The target is a JAB domain-containing protein from Lambovirus, possibly just one domain of it: MEYMPADLARTLSAMARGTHNEICGFILDDWTLISVRNVAKLPTISFEMSMNAILGAVEMAAASDRKILGTYHSHPGGSTEPSETDLHGWPRFIDGSYARYWVVTGDTVREFERTGEGSEIGFQLIHSIGVRIVSKGPEEGMDQSVPEDRP

The starting design is a 91-residue minibinder: LEELFRAIATTYRPDGSVESVDYGVMAKRQTPSKLYKIAKKVKREMGDDAVITILKNEKDEVSGANILKPVGDDVIETNIDLIPQGYGVVN

The two are predicted to dock like this:
């Protein structure tokens, strides 16, 4: 199994830092990103992809002779793990297998796999990439150094 | 007759230069596959470490792509835009 390239993780974390909203989308088997609009009512703390966007991503992958590996979304609040809601909404392919799953923060990208069934459903960390933030000097607004390790 | 789009790729470099390439016209039904192929061509020319992001519009239809290559502390960035051209016939 091939893990996410460091440059992709850097790009995803930078995209997450560029907005207060959760970003989301799909990753193809050549590490191409398909960015999807977040249509959640409260987009700073949740994400939702429309069925049309999901079907469109499937069609694009097929038209390009590519496979979707899985999905990503970001946590602007900084939690690096799937929430309970994420766990219950974890995508499955038609064959019943669970998609690969990436949680993105401004300085990390973590991959998880879905585990268990029924009352014992959970997740397991597969891979974690720390993303170095390159700063060219003082930044206005650095007062937002609130720790984001909250669950 | 089909709705047509022109693919224009615009590249921004750290030295401030901006260059555009016209990849021609395509029908709407061709845009997912042809946009992807153009993006892969751009990535091959920039280098294996360039990252492709496919973009969608408000109707969740492909609208373009971004290809980003890190160069030290800077980036080379190419944006591919699908520009409506009205209706016509593709060859």
């Amino acid at each position: 199994m091939e893990y996410m390239p460091a440059d992709l993780a850097r790009t995803l974390s930078a995209m997450a830092r560029g907005t207060h909203n959760e970003i989301c989308g799909f990753i193809l088997d050549d590490w191409t990103l398909i960015s999807v609009r977040n249509v959640a009512k409260l987009p700073t703390i949740s994400f939702e992809m429309s069925m049309n966007a999901i079907l469109g991503a499937v069609e694009m992958a097929a038209a390009s002779d590519r496979k979707i590996l899985g999905t990503y979304h970001s946590h602007p609040g900084g939690s690096t793990e799937p929430s309970e809601t994420d766990l219950h909404g974890w995508p499955r392919f038609i064959d019943g297998s669970y998609a690969r799953y990436w949680v993105v923060t401004g300085d990390t990208v973590r991959e998880f796999e879905r585990t268990g069934e029924g009352s014992e459903i959970g997740f397991q960390l597969i891979h974690s990439i720390g993303v170095r933030i390159v700063s060219k000097g003082p930044e206005e607004g650095m007062d937002q150094s609130v720790p984001e390790d909250r669950p | 007759l089909e709705e047509l789009f022109r693919a224009i790729a615009t590249t921004y470099r750290p030295d401030g230069s901006v260059e555009s390439v016209d990849y021609g016209v395509m029908a709407k039904r061709q845009t997912p596959s042809k946009l992807y192929k153009i993006a892969k061509k751009v990535k091959r020319e920039m280098g294996d470490d360039a990252v492709i992001t496919i973009l969608k519009n408000e109707k969740d239809e492909v609208s373009g792509a971004n290809i980003l290559k890190p160069v030290g502390d800077d980036v080379i960035e190419t944006n591919i835009d699908l520009i409506p051209q009205g209706y016509g016939v593709v060859n």

The site centers on a target strand that includes T32, L33, I34 and S35. The binder lays its third strand alongside, pairing backbone to backbone through I52 and I54. Its first helix meets the target's D30, M60, S64 and R66, its V51 rests against the helix bearing target D7, L8 and T11, and a binder loop carrying D60 reaches target R37, S50 and A53.

Every structure and outcome here is computed, with no binding measured in the lab. Each design is built from the best one so far, called the reference, and compared with it.

The first design makes the replacement I52→P in the binder's third strand, and it is predicted to weaken binding greatly. Isoleucine lies against target T32 while its backbone hydrogen-bonds to L33. With proline, the binder has no reliable placement on the target. Proline restricts the backbone and lacks an amide hydrogen, which may be hard to accommodate in this particular sequence.

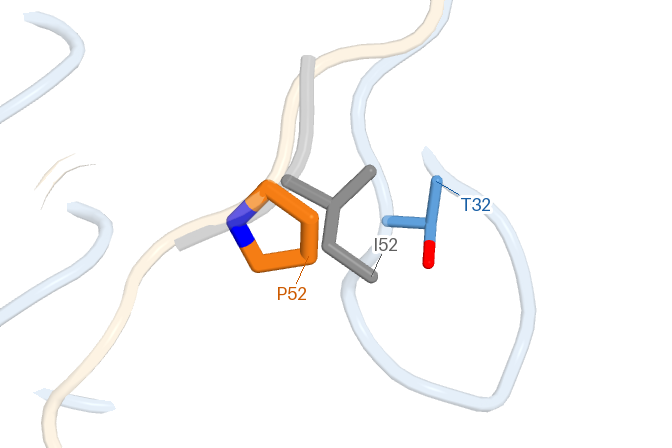
Binder I52→P is overlaid on the reference pose near target T32, with the old side chain gray, the new one orange and target residues blue. Here and below, any dashes link polar atoms that lie close in one sampled model; only those that persist from model to model count as bonds in the text.

With D49→Y, in a binder loop, the modelled interaction gets much weaker. The aspartate sits close to another negative charge, target D7. Tyrosine removes that pairing and leans against D7, while binder Y36 gains contact with target M60. These changes look harmless or favorable, so the contacts do not explain the loss.

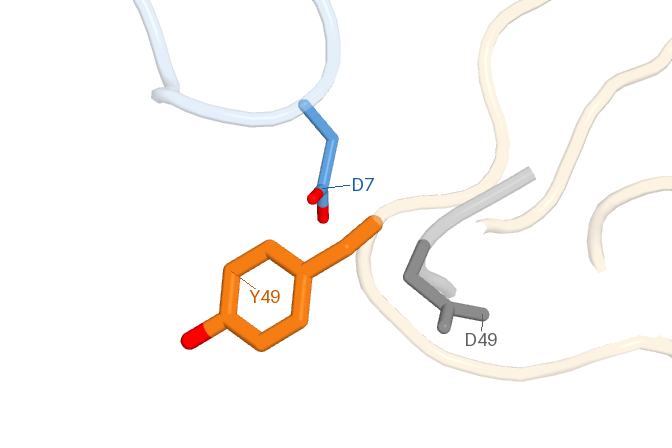
Binder D49→Y is shown beside target D7.

Another loop replacement, D60→P, comes out far behind in the prediction. Binder D60 forms a salt bridge with target R37, hydrogen-bonds to S50 and touches A53. Proline can supply neither polar interaction, and no dependable complex emerges. The lost carboxylate, a stiffer loop or both could be responsible.

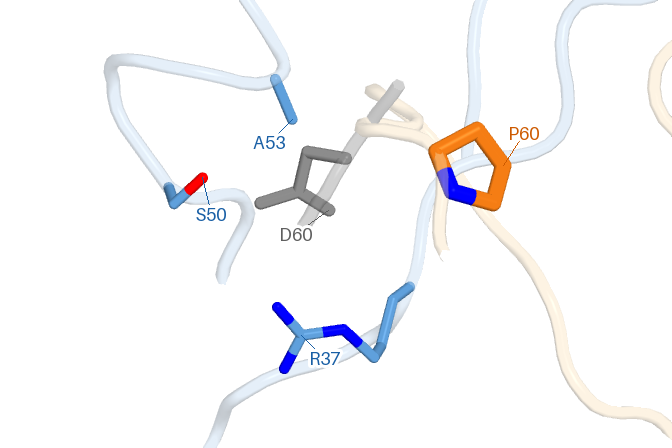
Binder D60→P is laid onto the reference pose with target R37, S50 and A53.

Combining S33→Y and Y36→S in the binder's first helix with D60→L is expected to hurt badly. In the reference, S33 only grazes target A63 and S64, whereas Y36 hydrogen-bonds to target D30 and R66 and rests on S64. Serine is probably too short to reach those partners, and leucine at 60 has no charge to offer target R37. The binder's placement becomes uncertain, and the blame cannot be divided among the replacements.

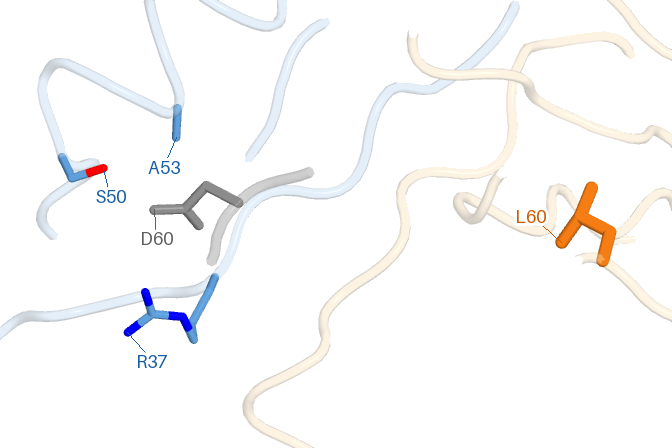
Binder D60→L is superimposed on the reference pose near target R37, S50 and A53.

Y36→G on its own is predicted to weaken binding sharply. Glycine removes both the ring that lies against target S64 and the hydroxyl suited to bonding with D30 and R66, and the prediction settles on no convincing arrangement. This suggests that the tyrosine is an anchor, although glycine may also loosen the binder's helix.

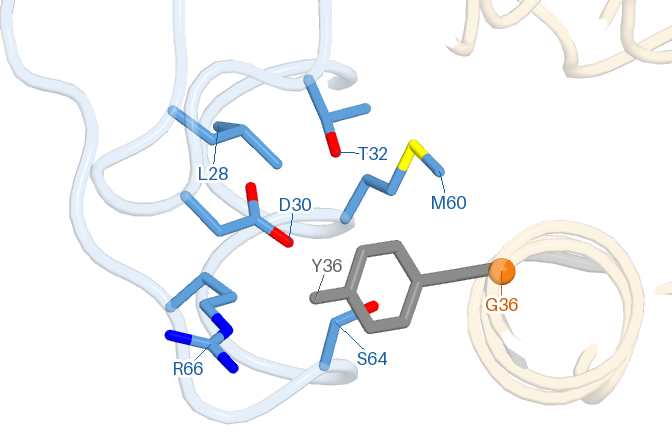
Binder Y36→G is overlaid on the reference pose among target residues including D30, T32, S64 and R66.

The next design joins S33→W in the helix to I52→A and T53→N in the third strand, and it falls far behind in the prediction. Tryptophan puts a very large side chain where serine just brushes the target helix. Alanine offers target T32 less surface than isoleucine does, and asparagine displaces a strand-favoring threonine that touches target L33. Any of these could contribute, but there is no trustworthy pose in which to check.

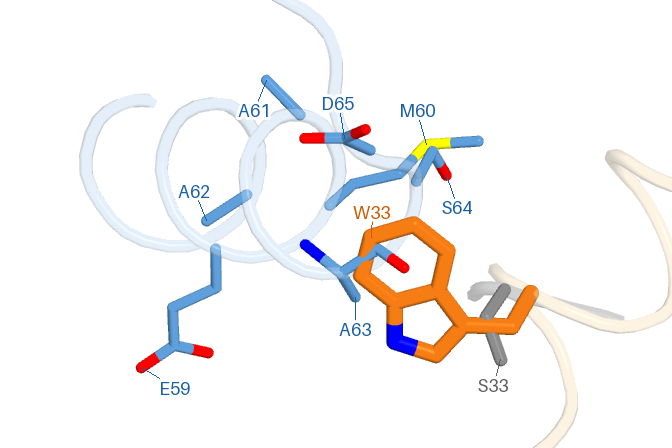
Binder S33→W is laid onto the reference pose beside the target stretch from E59 to D65.

The modelled interaction also gets far weaker with T53→R, L55→Y and L68→A, in the binder's third and fourth strands. A long, charged side chain replaces the threonine against target L33. The leucines make only glancing contact, L55 with target S35 and L68 with target T11, so changing them might matter more to the binder's own fold. The complex is too uncertain to reveal new contacts.

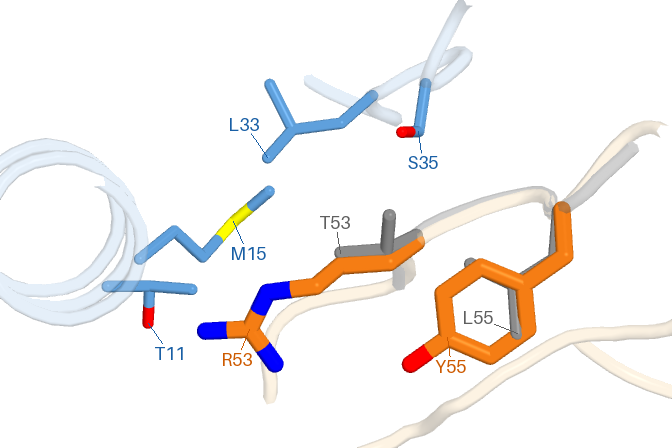
Binder T53→R and L55→Y are overlaid on the reference pose with target T11, M15, L33 and S35.

I76→V, in the binder's fifth strand, leaves predicted binding about the same. Neither side chain keeps up any contact with the target, and both are branched, nonpolar residues that suit a strand. The starting design remains the reference.

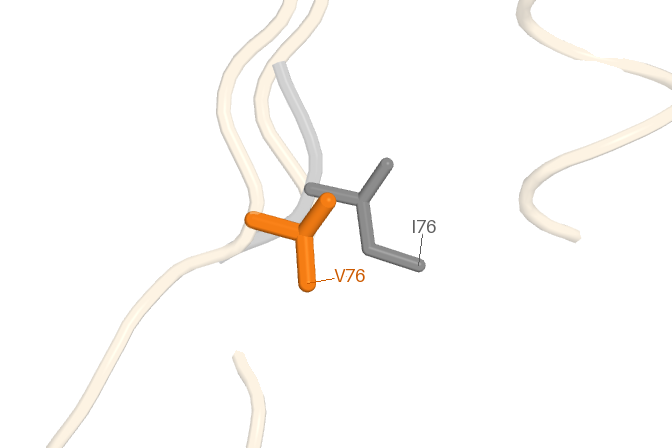
Binder I76→V is shown with no target residue near enough to draw.

Together, T53→V and I54→F in the third strand and D73→Y in a loop are expected to hurt a great deal. Binder I54 is central, with backbone hydrogen bonds to target L33 and S35 and a side chain nestled against I34 and M60. A rigid ring may fit that space poorly. However, the changes at T53, beside target L33, and D73, which skims target V134, are not tested separately, and the design has no clear docking position.

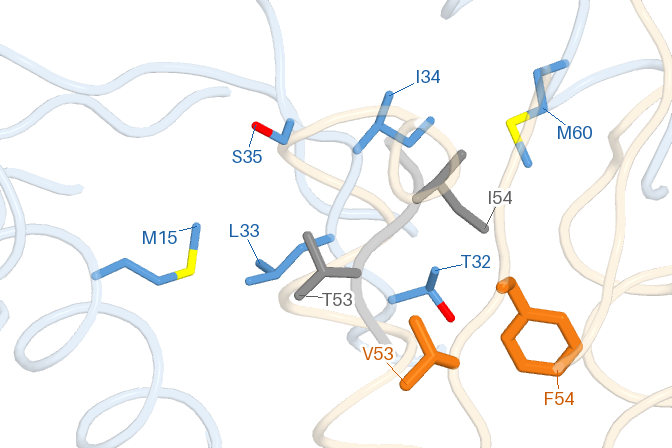
Binder I54→F and T53→V are superimposed on the reference pose near target residues including L33, I34, S35 and M60.

A design carrying I52→V, I54→S and the fourth-strand replacement P70→L comes out far behind in the prediction. Valine trims the side chain next to target T32, serine gives up the nonpolar bulk facing I34 and M60, and leucine replaces a proline that hardly reaches target D7. Thinner hydrophobic contact along the strand is a plausible cause, though no credible pose is available to support it.

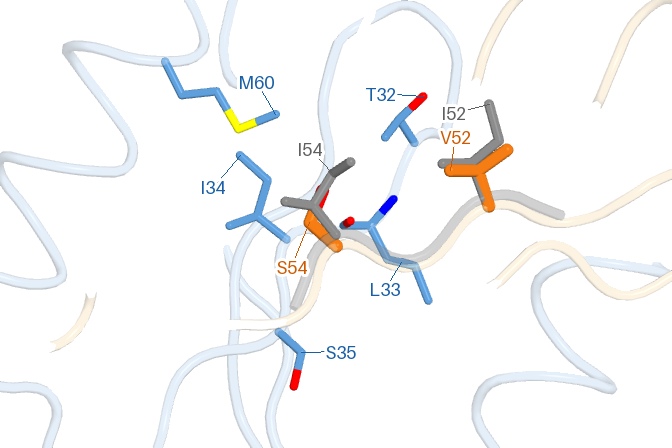
Binder I54→S and I52→V are laid onto the reference pose with target T32, L33, I34, S35 and M60.

I52→P, P70→F and D74→E, in the third, fourth and fifth strands, are together predicted to strengthen binding greatly. Where P70 hardly reached the target helix, F70 now lies across D7, R10 and T11. Binder P52 keeps the contact with target T32 and the backbone bond to L33, presumably through its carbonyl oxygen. D74 only brushed target K136, and E74 has no lasting contact. Elsewhere, the backbone of binder G72 gains a hydrogen bond to target R10, and binder Y36 reaches target T32.

The aromatic ring is a tempting explanation, since it offers a broad surface to the helix, but no design isolates it. The same proline that fared badly alone is tolerated here, so its effect appears to depend on context. This design becomes the reference, and all three replacements carry forward.

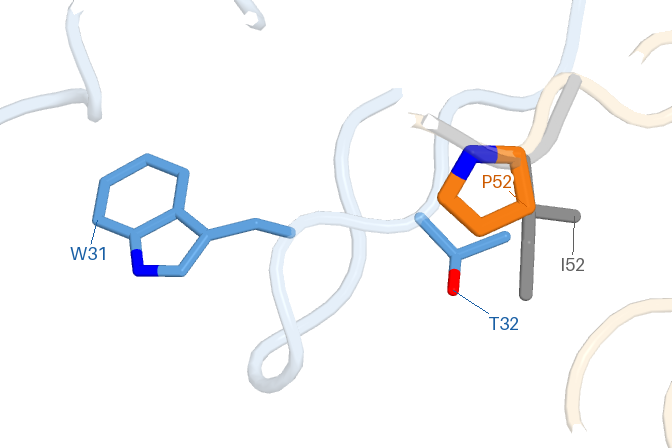
Binder I52→P is shown next to target W31 and T32.

Adding D49→K, F70→W and D73→M makes the modelled interaction much weaker. Lysine might be expected to suit the negative target D7, yet the binder loses any well-defined placement. Tryptophan could be too bulky for the spot that phenylalanine occupies on target D7, R10 and T11. Methionine also cannot keep the salt bridge that binder D73 makes with target R132 in the current reference. Their individual effects remain unknown.

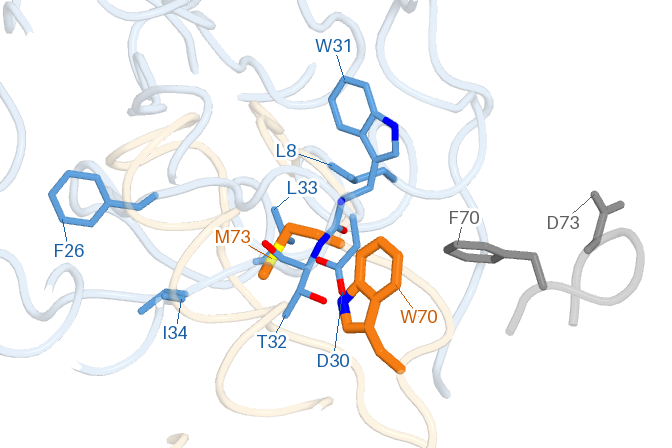
Binder D73→M and F70→W are overlaid on the reference pose, with target residues including L8, F26, W31 and L33.

K56→M, in the third strand, comes out ahead in the prediction. Lysine hydrogen-bonds to the backbone of target A53, whereas methionine settles against A53, G56 and A57. These small residues form a largely nonpolar patch of helix, which probably suits a flexible, uncharged side chain better. Binder D60 also gains contact with target N52, while binder F70 loses touch with target D7. M56 is kept, and this design is the new reference.

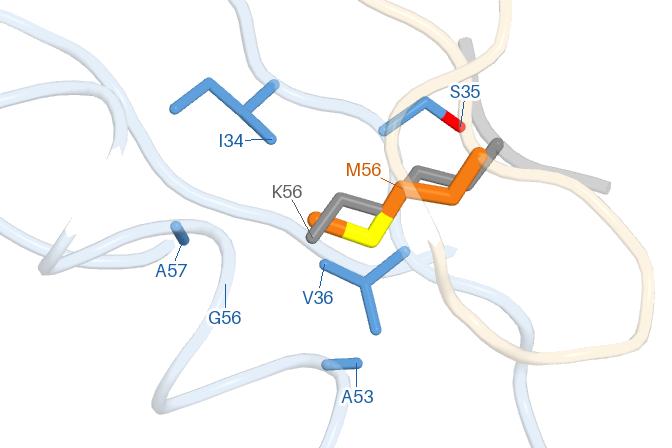
Binder K56→M is shown among target I34, S35, V36, A53, G56 and A57.

With P32→L in the first helix, the prediction is essentially level. Proline touches target M60, and leucine extends that contact to E59 and A63. Meanwhile binder Y36 loses contact with target T32, and binder K40 is no longer close to the like charge of target R66. The gains and losses may cancel, and the reference keeps P32.

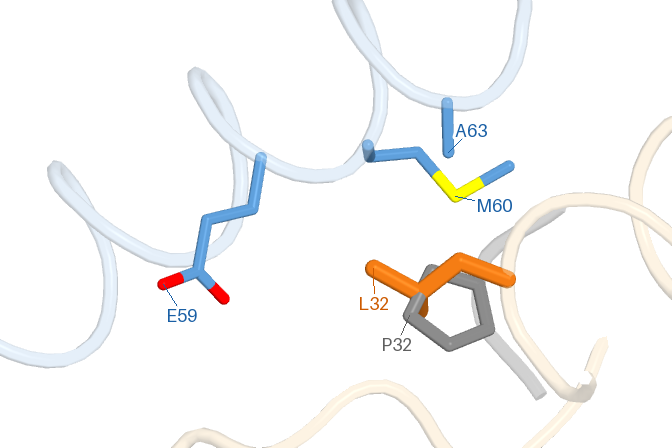
Binder P32→L is shown against target E59, M60 and A63.

Y36→L, M56→L and D60→K in combination are predicted to weaken binding. Binder L36 still touches target S64 but lacks the tyrosine's hydrogen bonds to D30 and R66. L56 keeps the methionine's patch, adding contact with target I34 and a backbone bond to S35. K60 gives up target R37 and S50 for a salt bridge with E59.

The binder shifts, and its E58 trades a backbone bond to target R37 for a salt bridge with that residue and a backbone bond to S50. Binder I54 slips off target I34. The new interactions apparently fail to repay the lost ones, and the reference stands.

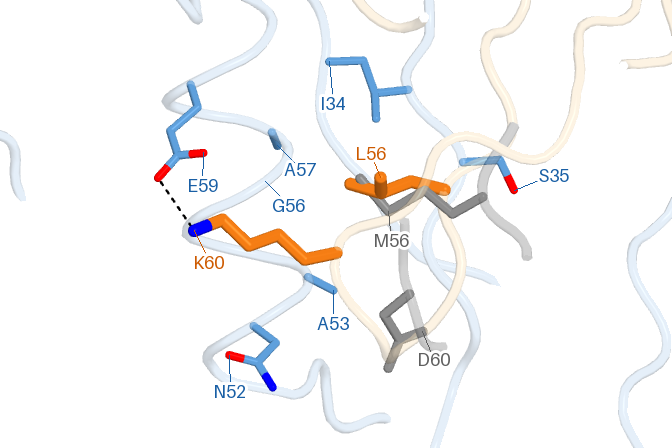
Binder M56→L and D60→K are shown with target residues including I34, S35, N52, G56 and E59.

The replacements P32→I, P52→A and G72→A put the next design far behind in the prediction. In the reference, these binder positions meet target M60, the strand at T32 and L33, and R10, respectively. The variant cannot be placed with confidence. Glycine may allow the loop shape that presents its backbone to R10, but the other replacements could matter as much.

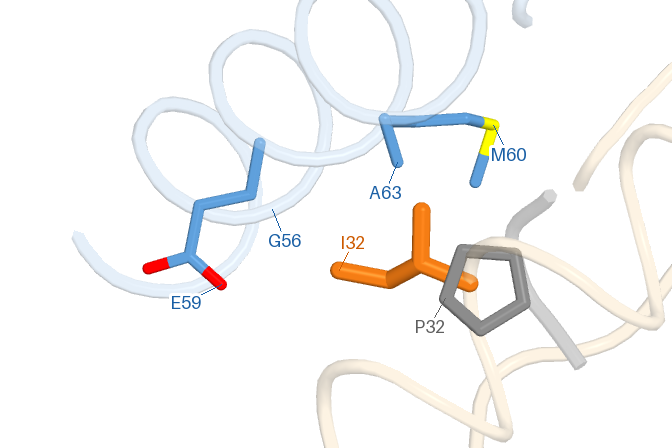
Binder P32→I is shown near target G56, E59, M60 and A63.

I54→R in the third strand, with K59→S and D60→A in the following loop, is expected to hurt severely. Arginine retains the backbone bonds to target L33 and S35 and still lies against I34 and M60, though it brings a charge to that nonpolar spot. The pose shifts and the loop lets go: S59 loses the backbone bond to target N52, A60 keeps none of the aspartate's contacts, and binder E58 loses its backbone bond to target R37. Strand pairing alone seems insufficient.

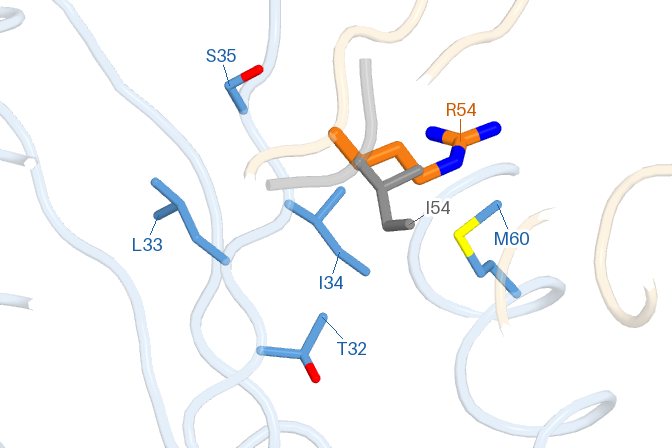
Binder I54→R is shown beside target T32, L33, I34, S35 and M60.

The best design overall carries I52→P, K56→M, P70→F and D74→E, and it is predicted to bind much more strongly than the start.

Its sequence is: LEELFRAIATTYRPDGSVESVDYGVMAKRQTPSKLYKIAKKVKREMGDDAVPTILMNEKDEVSGANILKFVGDEVIETNIDLIPQGYGVVN

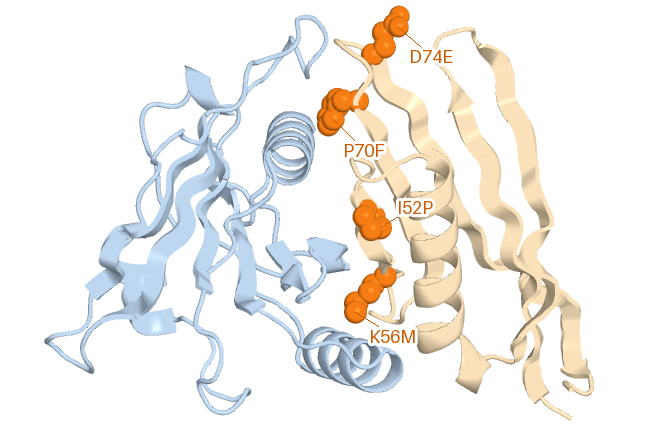
The whole final complex shows the target in pale blue and the binder in pale orange, with side chains that differ from the start as orange spheres.

For this target, the predictions favor a binder strand that pairs with target L33 and S35, supported by nonpolar side chains. On the binder, that means isoleucine at 54 against target I34 and M60, and methionine at 56 over target A53, G56 and A57, the only gain traced to a single replacement. Phenylalanine at 70 covers target R10 and T11, with the backbone of binder G72 bonding nearby, although its predicted benefit is seen only together with P52 and E74.

Around that core, the predictions favor polar anchors: tyrosine at binder position 36 for target D30 and R66, and aspartate at 60 for target R37 and S50. Every design that replaces either one, or I54, falls behind, though often with other changes alongside. The predictions also argue against tyrosine at 49 and against introducing proline at 52 by itself, and they show no clear reward for simply touching more of the target from position 32.